Scientist: The target is the Klebsiella pilus assembly protein PilZ: MVQRRRDPRFRLRHEHEFFCHGRHKNGENYLFEIKDISDGGCALMTRSPNLKFLSHNAILKNAILALAEYGEITVDLVIKNVVMVTLDDNEKSDSYYQISCQFKFRHLDNKKRIEKVLLDLIMEAKRKKRV

The starting nanobody, numbered sequentially along its chain, is: QVQLVESGGGLAQAGGSLRLSCAASGRTSSNYAMAWFRQPPGKEREFVAAGLWSLGKTYYADSVKGRFTISRDNAKNTVYLQMNSLKPEDTAVYYCAADAFGSIENPDDYRYWGQGTQVTVSS

The predicted pose of the binder on its target:
């Protein structure tokens, strides 16, 4: 296996409001929530029953990571895994699909931008812990 | 839970205008996708317009571009569809939808739906 993450993934909270959006080659526009992010990839969330463009090793070309105050970063996403996550809410089966993605950068500047965003997120989290 | 209530439907003459409203209540996020769909007589529900408000992005079906405008009231969870230059082929039940994580144009990817409002355009 050649896939690996060298840096820890940063798990996002609802207040971060990071999204992935773009236009699939089939003409459809999409929107996913980002659940975690690292310098090598991210995890996306969907509740959609329609997973037709999320097969193993499919590529979402020119996906846009909308990282709130950090702006937008364009990247290709390689779909690695889709798993159902069941919420622990036993009155009604409620679940979502988590989509594991690897980044493919067309431009090294965008890789550096993601690394900077991750550093800023980590540093901000450390400041909140000290308070 | 989100509840959506449409209003503003009715009868219009070809070339006229109508403004639809969709009031959302319940918990919403600032990046909520909100959309209008319509179902013409004897046809399947089709995409009209969507807004991803925190991203500053709007999307329109080709058949309505330049004639319809989706917008949002800053102070309210209310989305509007301004429909100008109406044509008889715009006759449909118009539905408001919210919470699309997936394809923005696919009605199956929206979790919350209103009851619909009838728009009829006569020639």
């Amino acid at each position: 296996m050649v896939q690996r993450r060298r840096d820890p993934r940063f798990r996002l909270r609802h207040e971060h409001e990071f999204f992935c959006h773009g236009r699939h080659k089939n003409g459809e526009n999409y929107l996913f929530e980002i659940k975690d992010i690292s310098d090598g990839g991210c995890a996306l969330m969907t509740r959609s029953p329609n997973l037709k463009f999320l097969s193993h090793n499919a590529i979402l070309k020119n996906a846009i990571l909308a990282l709130a105050e950090y702006g937008e970063i364009t990247v290709d996403l390689v779909i690695k895994n889709v798993v159902m996550v069941t919420l622990d809410d036993n009155e009604k089966s409620d679940s979502y699909y988590q989509i594991s993605c690897q980044f493919k950068f067309r431009h090294l500047d965008n890789k550096k931008r993601i690394e900077k965003v991750l550093l800023d997120l980590i540093m901000e989290a450390k400041r909140k812990k000290r308070v | 839970q989100v509840q959506l209530v449409e209003s503003g439907g009715g009868l219009a003459q070809a070339g006229g205008s109508l403004r639809l409203s969709c009031a959302a209540s319940g918990r919403t996020s600032s990046n909520y996708a909100m959309a209008w769909f319509r179902q013409p007589p004897g046809k399947e529900r089709e995409f009209v317009a969507a807004g991803l408000w925190s991203l500053g992005k709007t999307y329109y079906a080709d058949s309505v571009k330049g004639r319809f405008t989706i917008s949002r009231d800053n102070a309210k969870n209310t989305v509007y569809l301004q429909m100008n230059s109406l044509k008889p082929e715009d006759t449909a039940v118009y539905y408001c939808a919210a919470d699309a994580f997936g394809s923005i144009e696919n009605p199956d990817d929206y979790r919350y739906w209103g009851q619909g409002t009838q728009v009829t355009v006569s020639s």

None of these binders has been made or tested, so all structures and binding effects are predictions.

Tell me whether N31R affects how the binder binds PilZ.

Colleague: It doesn't appear to, in the predictions. In CDR1, Asn31 hydrogen-bonds to target Glu17 and rests on Phe19. Arginine keeps Phe19 but trades the Glu17 bond for one to His14 and a salt bridge with Glu33, apparently an even exchange. The starting design remains the template, the best so far.

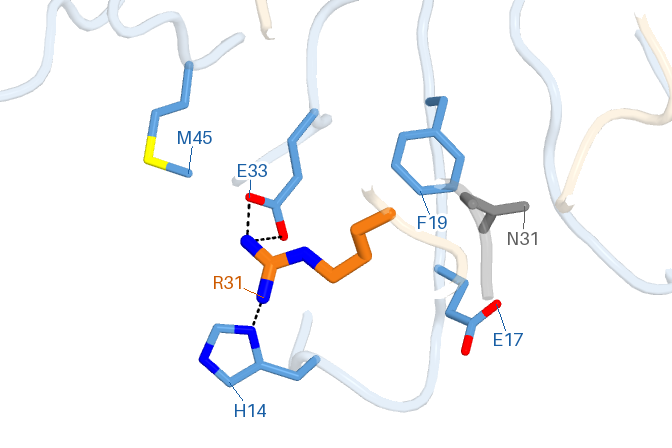
N31R, with the old side chain in gray, the new one in orange, and target His14, Glu17, Phe19 and Glu33 in blue. The close-ups each come from a single predicted structure, whose polar contacts are dashed; the text follows the consensus of the predictions, so the two can differ.

Scientist: With E105Q, is binding tightened or loosened?

Colleague: Tightened, by the look of the model. Glu105, in CDR3, hydrogen-bonds to both the backbone and side chain of target Asn29. Glutamine keeps the backbone bond and packs against that residue. Shedding a negative charge near target Glu28 may be what helps. This variant becomes the template.

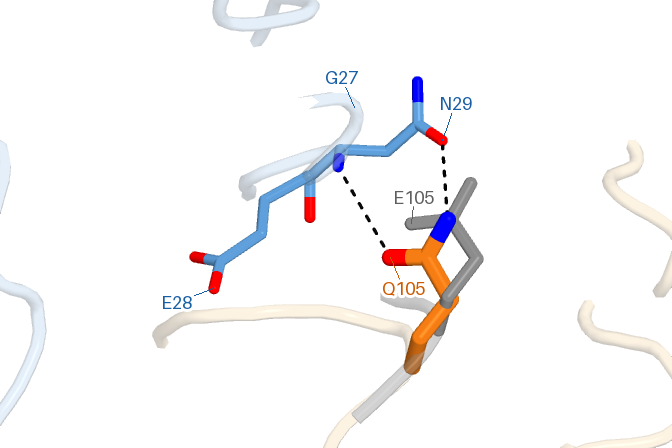
E105Q beside target Gly27, Glu28 and Asn29.

Scientist: Were the binder to carry A100G+F101L, how would it fare against the template?

Colleague: Likely better, as computed. CDR3 position 100 only grazes target Leu31 either way. Phe101 lies against target Phe19, Leu31, Phe32, Glu33 and Met45. Leucine gives up Phe19, adds packing on Thr46 and Arg47, and preserves the backbone bonds to both. Binder Tyr32 also gains a hydrogen bond to Glu33. Leucine may fit this partly hydrophobic patch more snugly, or glycine may relax the loop; neither can be credited alone. Both carry forward.

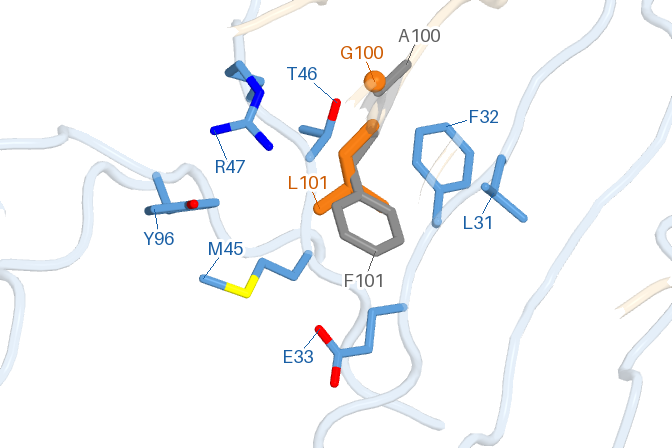
A100G+F101L with target Leu31, Phe32, Glu33, Met45, Thr46 and Arg47.

Scientist: Would Y110G make the binder better?

Colleague: Probably not; its predicted binding is far worse. Tyr110 only brushes target Arg47, so losing that contact explains little. But binder Asn31 also lets go of Glu17 and Phe19, and Tyr32 loses its bond to Glu33. I infer that the ring supports CDR3 and the way the binder sits.

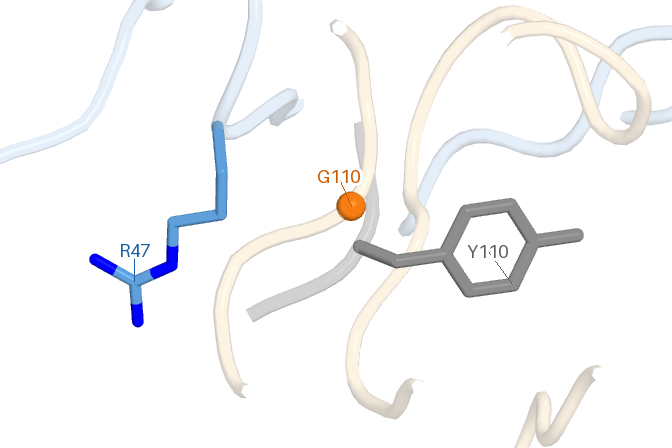
Y110G near target Arg47.

Scientist: Would L101Q+G102Y leave the binder binding any differently from the template?

Colleague: Yes, it is predicted to bind much more weakly. Glutamine loses leucine's packing, making just a hydrogen bond to the target's Arg47 backbone. Tyr102 keeps glycine's backbone bond to target Leu31 and reaches Phe32 and the loop around Asn50 and Phe53, while binder Asp99, Asp109 and Arg111 lose contacts with Arg47 and Ser48. Either the polar glutamine or the bulky ring could be responsible.

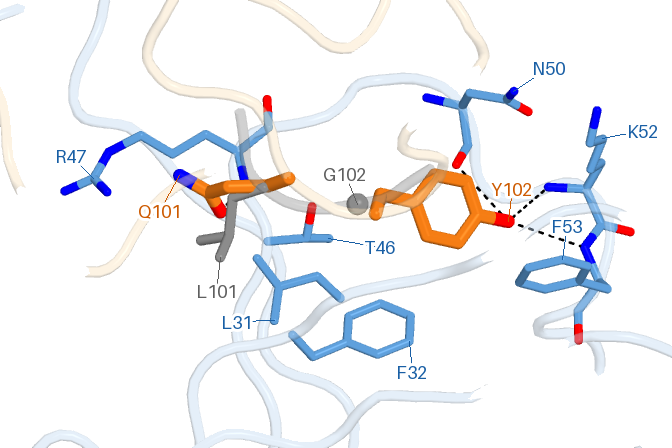
L101Q+G102Y with target Leu31, Phe32, Arg47, Asn50 and Phe53.

Scientist: Tell me whether L101R alone affects binding.

Colleague: It seems to: modelled binding weakens sharply. Arginine forms a salt bridge with target Glu33, but brings its charge close to target Arg47 and forfeits leucine's packing and backbone bonds. A salt bridge appears to be poor compensation for a well-seated hydrophobic side chain here.

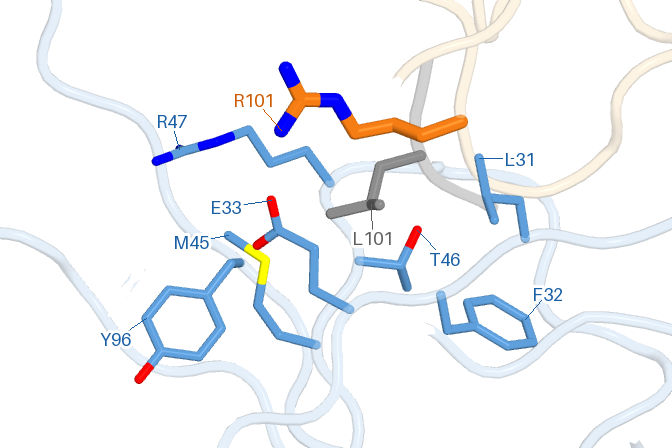
L101R among target Phe32, Glu33, Met45 and Arg47.

Scientist: With N31H+D109N, is binding tightened or loosened?

Colleague: Seemingly neither, as modelled. His31 lies against target Glu17 and Phe19 without asparagine's hydrogen bond. In CDR3, Asp109 bonds to target Arg47 and Ser48, whereas asparagine only skims them. Those bonds look dispensable, unless the substitutions offset each other.

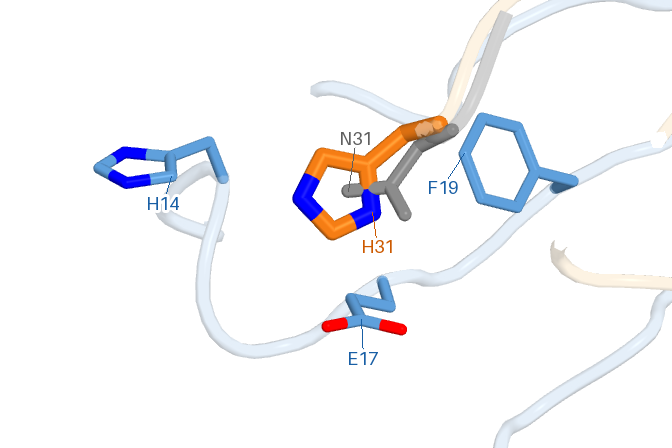
N31H near target His14, Glu17 and Phe19.

Scientist: Were the binder to carry L101N+R111Q, how would it fare?

Colleague: Likely worse than the template, by prediction. Asn101 hydrogen-bonds to target Thr46 but loses leucine's packing. Gln111, in CDR3, replaces a like-charge encounter with target Arg47 by a hydrogen bond, yet surrenders the salt bridge to Asp94. The result fits a need for a hydrophobic residue at 101, though this pair cannot establish that.

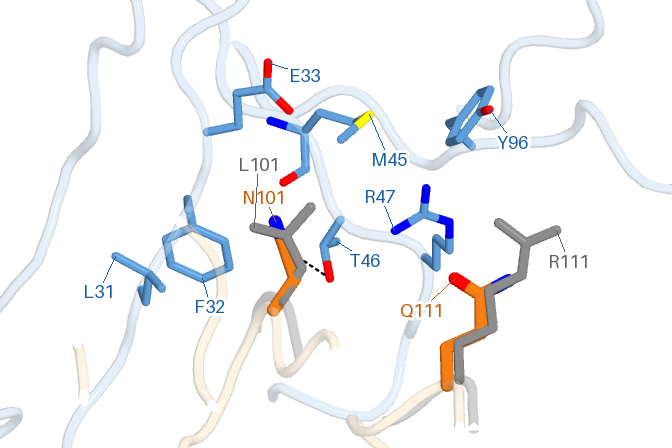
L101N+R111Q with target Phe32, Met45, Thr46 and Arg47.

Scientist: Would N31R make the binder better on the current template?

Colleague: Probably not; the prediction looks unchanged. Arginine again exchanges the hydrogen bond to target Glu17 for bonding to His14 and Glu33, and it packs against His14, Glu17 and Phe19. A richer set of contacts need not mean tighter predicted binding.

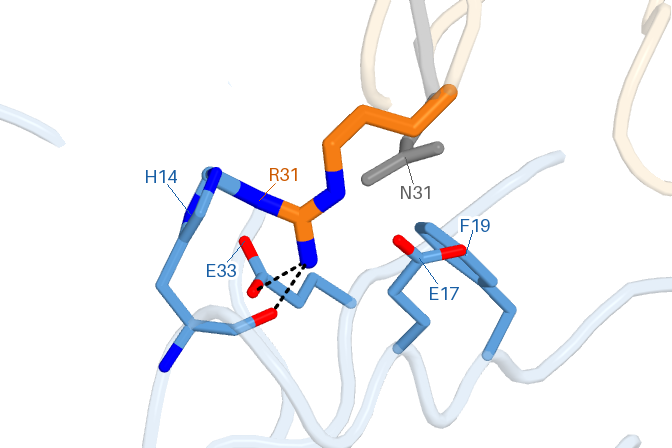
N31R beside target His14, Glu17, Phe19 and Glu33.

Scientist: Would Y110F leave it binding any differently?

Colleague: No, essentially no differently in the model. Phenylalanine brushes target Arg47 just as tyrosine does. Set beside the glycine variant, this suggests that the ring matters and its hydroxyl doesn't.

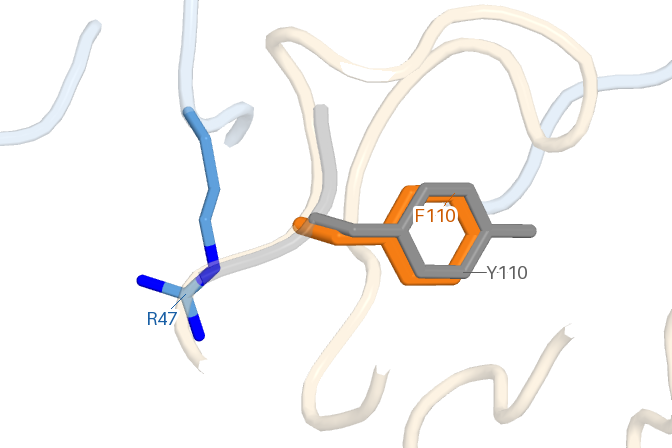
Y110F near target Arg47.

Scientist: Tell me whether D99I affects binding.

Colleague: It seems to: predicted binding weakens. Asp99, in CDR3, hydrogen-bonds through its backbone to target Arg47. Isoleucine loses that bond and hardly reaches Arg47. Its branched side chain may pull the backbone out of position.

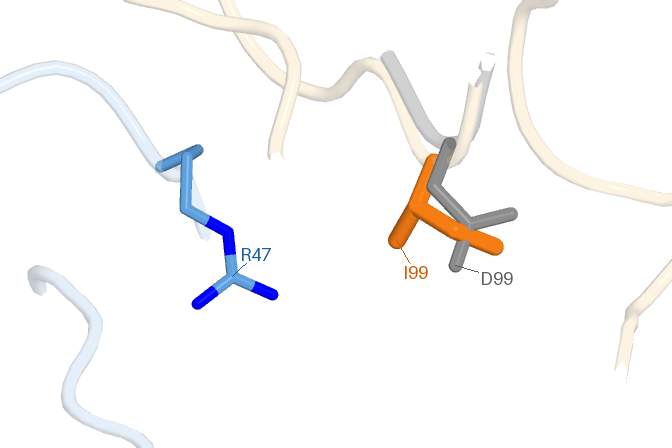
D99I beside target Arg47.

Scientist: With S54N, is binding tightened or loosened?

Colleague: Neither, by the look of the prediction. Ser54, in CDR2, has no consistent contact with the target, and asparagine merely grazes Glu17. It probably lies too far out for so modest a change to matter.

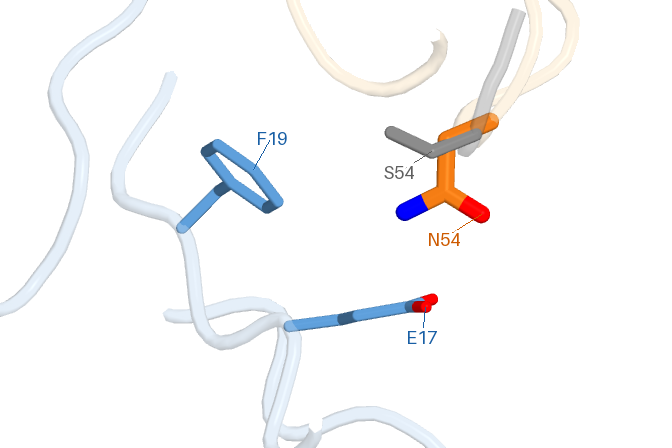
S54N near target Glu17 and Phe19.

Scientist: Were the binder to carry R111W, how would it fare?

Colleague: Likely on par with the template, as computed. Tryptophan drops both the salt bridge to target Asp94 and the repulsion from Arg47, and lies against Met45, Arg47 and Tyr96. The gains and losses appear to cancel.

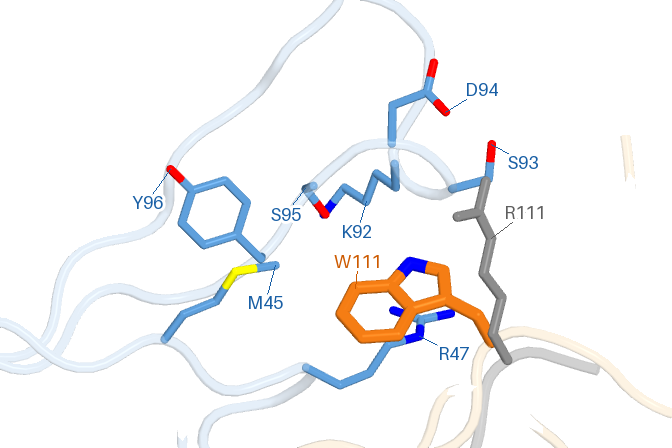
R111W among target Met45, Arg47, Asp94 and Tyr96.

Scientist: Would L55P+L101M make the binder better?

Colleague: Probably not; it looks worse in the model. Pro55, in CDR2, rests on target His21 as leucine does. Met101 keeps the backbone bonds and most of the packing, exchanging target Met45 for Phe19. These contacts don't explain the decline. Proline's rigidity or methionine's flexibility could each carry a cost.

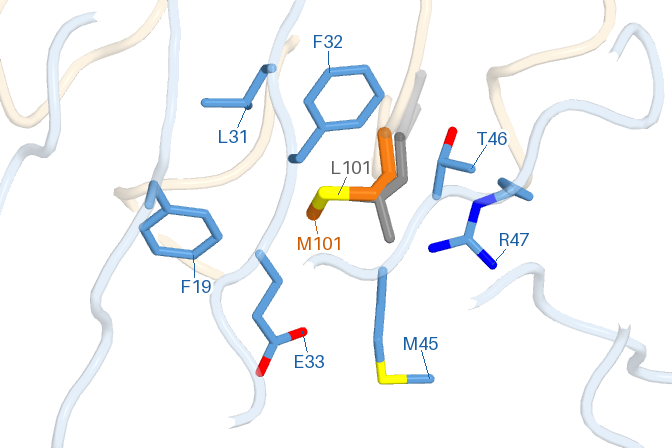
L101M with target Phe19, Leu31, Phe32, Met45 and Arg47.

Scientist: Would D99G leave it binding any differently?

Colleague: No, predicted binding is essentially the same. Glycine retains the backbone bond to target Arg47 that isoleucine loses. That suggests the backbone's placement matters more at 99 than aspartate's charge does.

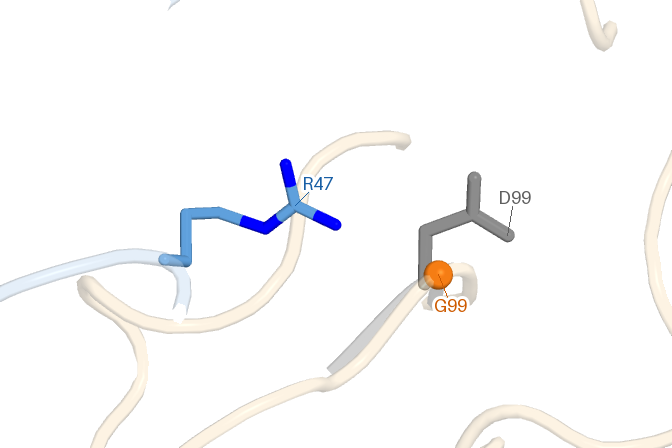
D99G beside target Arg47.

Scientist: Tell me whether L101I affects binding.

Colleague: It doesn't appear to, computationally. Isoleucine covers much the same patch, touching target Phe19 instead of Met45, and keeps the backbone bond to Arg47, though not to Thr46. A branched hydrophobic side chain of leucine's size seems to suffice.

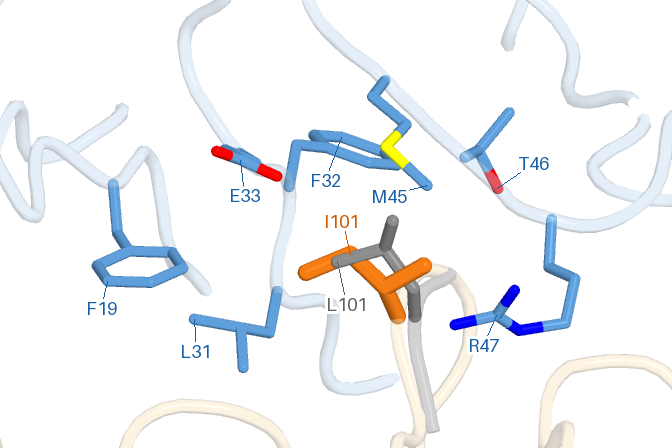
L101I among target Phe19, Leu31, Phe32, Thr46 and Arg47.

Scientist: With S103V, is binding tightened or loosened?

Colleague: Tightened, according to the prediction. Ser103, in CDR3, touches target Leu51, whereas valine nestles against Glu28, Asn50 and Phe53. Its methyl groups plausibly suit the Phe53 ring better than a hydroxyl would. This becomes the template.

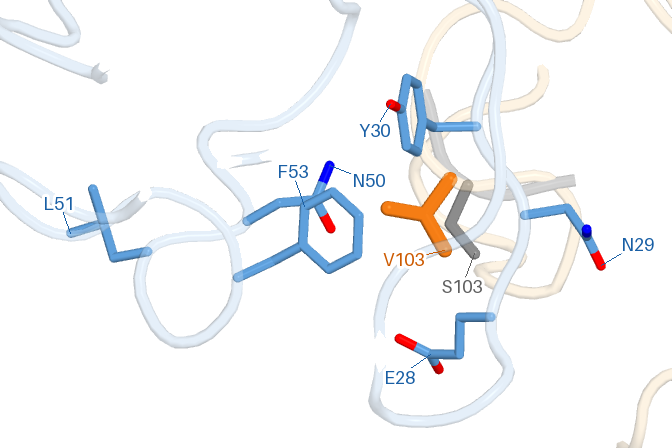
S103V with target Glu28, Asn50, Leu51 and Phe53.

Scientist: Were the binder to carry D108G, how would it fare?

Colleague: Likely on par with the template, as modelled. Asp108, in CDR3, only skims target Arg47 and Ser48, and glycine makes no lasting contact. Despite the nearby positive charge, the aspartate seems to contribute little.

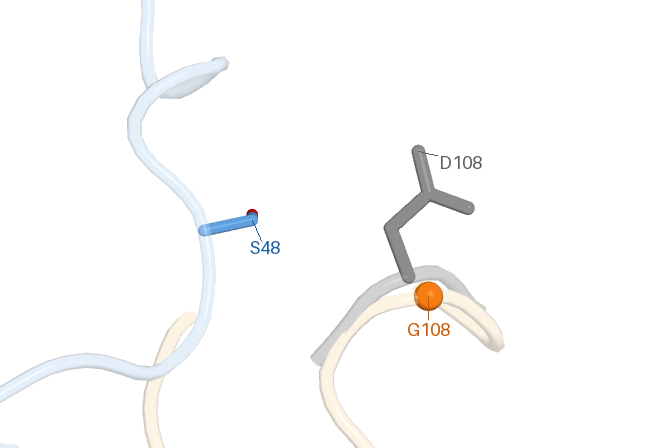
D108G near target Ser48.

Scientist: Which design is best overall?

Colleague: The one carrying A100G+F101L+S103V+E105Q, which has a confidently modelled interface and is predicted to bind far better than the starting design: QVQLVESGGGLAQAGGSLRLSCAASGRTSSNYAMAWFRQPPGKEREFVAAGLWSLGKTYYADSVKGRFTISRDNAKNTVYLQMNSLKPEDTAVYYCAADGLGVIQNPDDYRYWGQGTQVTVSS

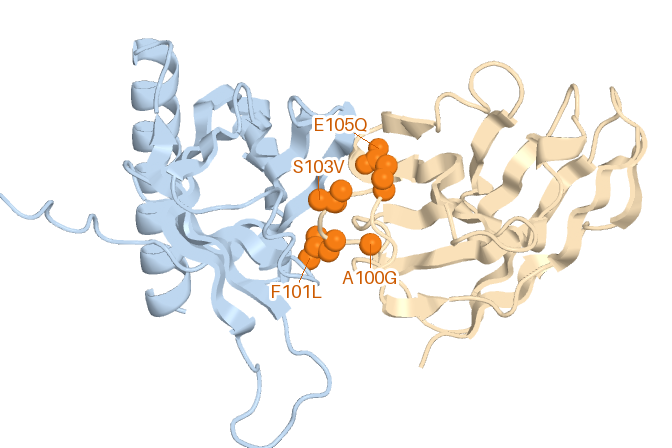
The final complex, with the target in pale blue, the binder in pale orange, and side chains that differ from the start as orange spheres.

Scientist: So what does PilZ want from a binder?

Colleague: The predictions favor an interface carried by CDR3. Binder Gly102 and Ile104 pair their backbones with the target strand at Leu31 and Asn29, while the backbones of 99 and 101 bond to Arg47. Position 101 favors leucine or isoleucine against target Leu31, Phe32 and their neighbors, in a loop with glycine at 100. Position 103 favors a small hydrophobic side chain against Phe53, and 105 a neutral amide beside Glu28 and Asn29. An aromatic ring at 110 seems necessary despite scarcely meeting the target.

At the edges, binder Tyr32 meets target Phe19 and Glu33, and CDR2 rests on His21, Asn29 and Leu31. Binder positions 31, 54, 108 and 111 tolerate the single substitutions tried there without predicted gain.

The predictions argue against arginine at 101, isoleucine at 99 and glycine at 110. Polar amides at 101, tyrosine at 102 and L55P+L101M also look unfavorable, though that evidence comes only from paired substitutions.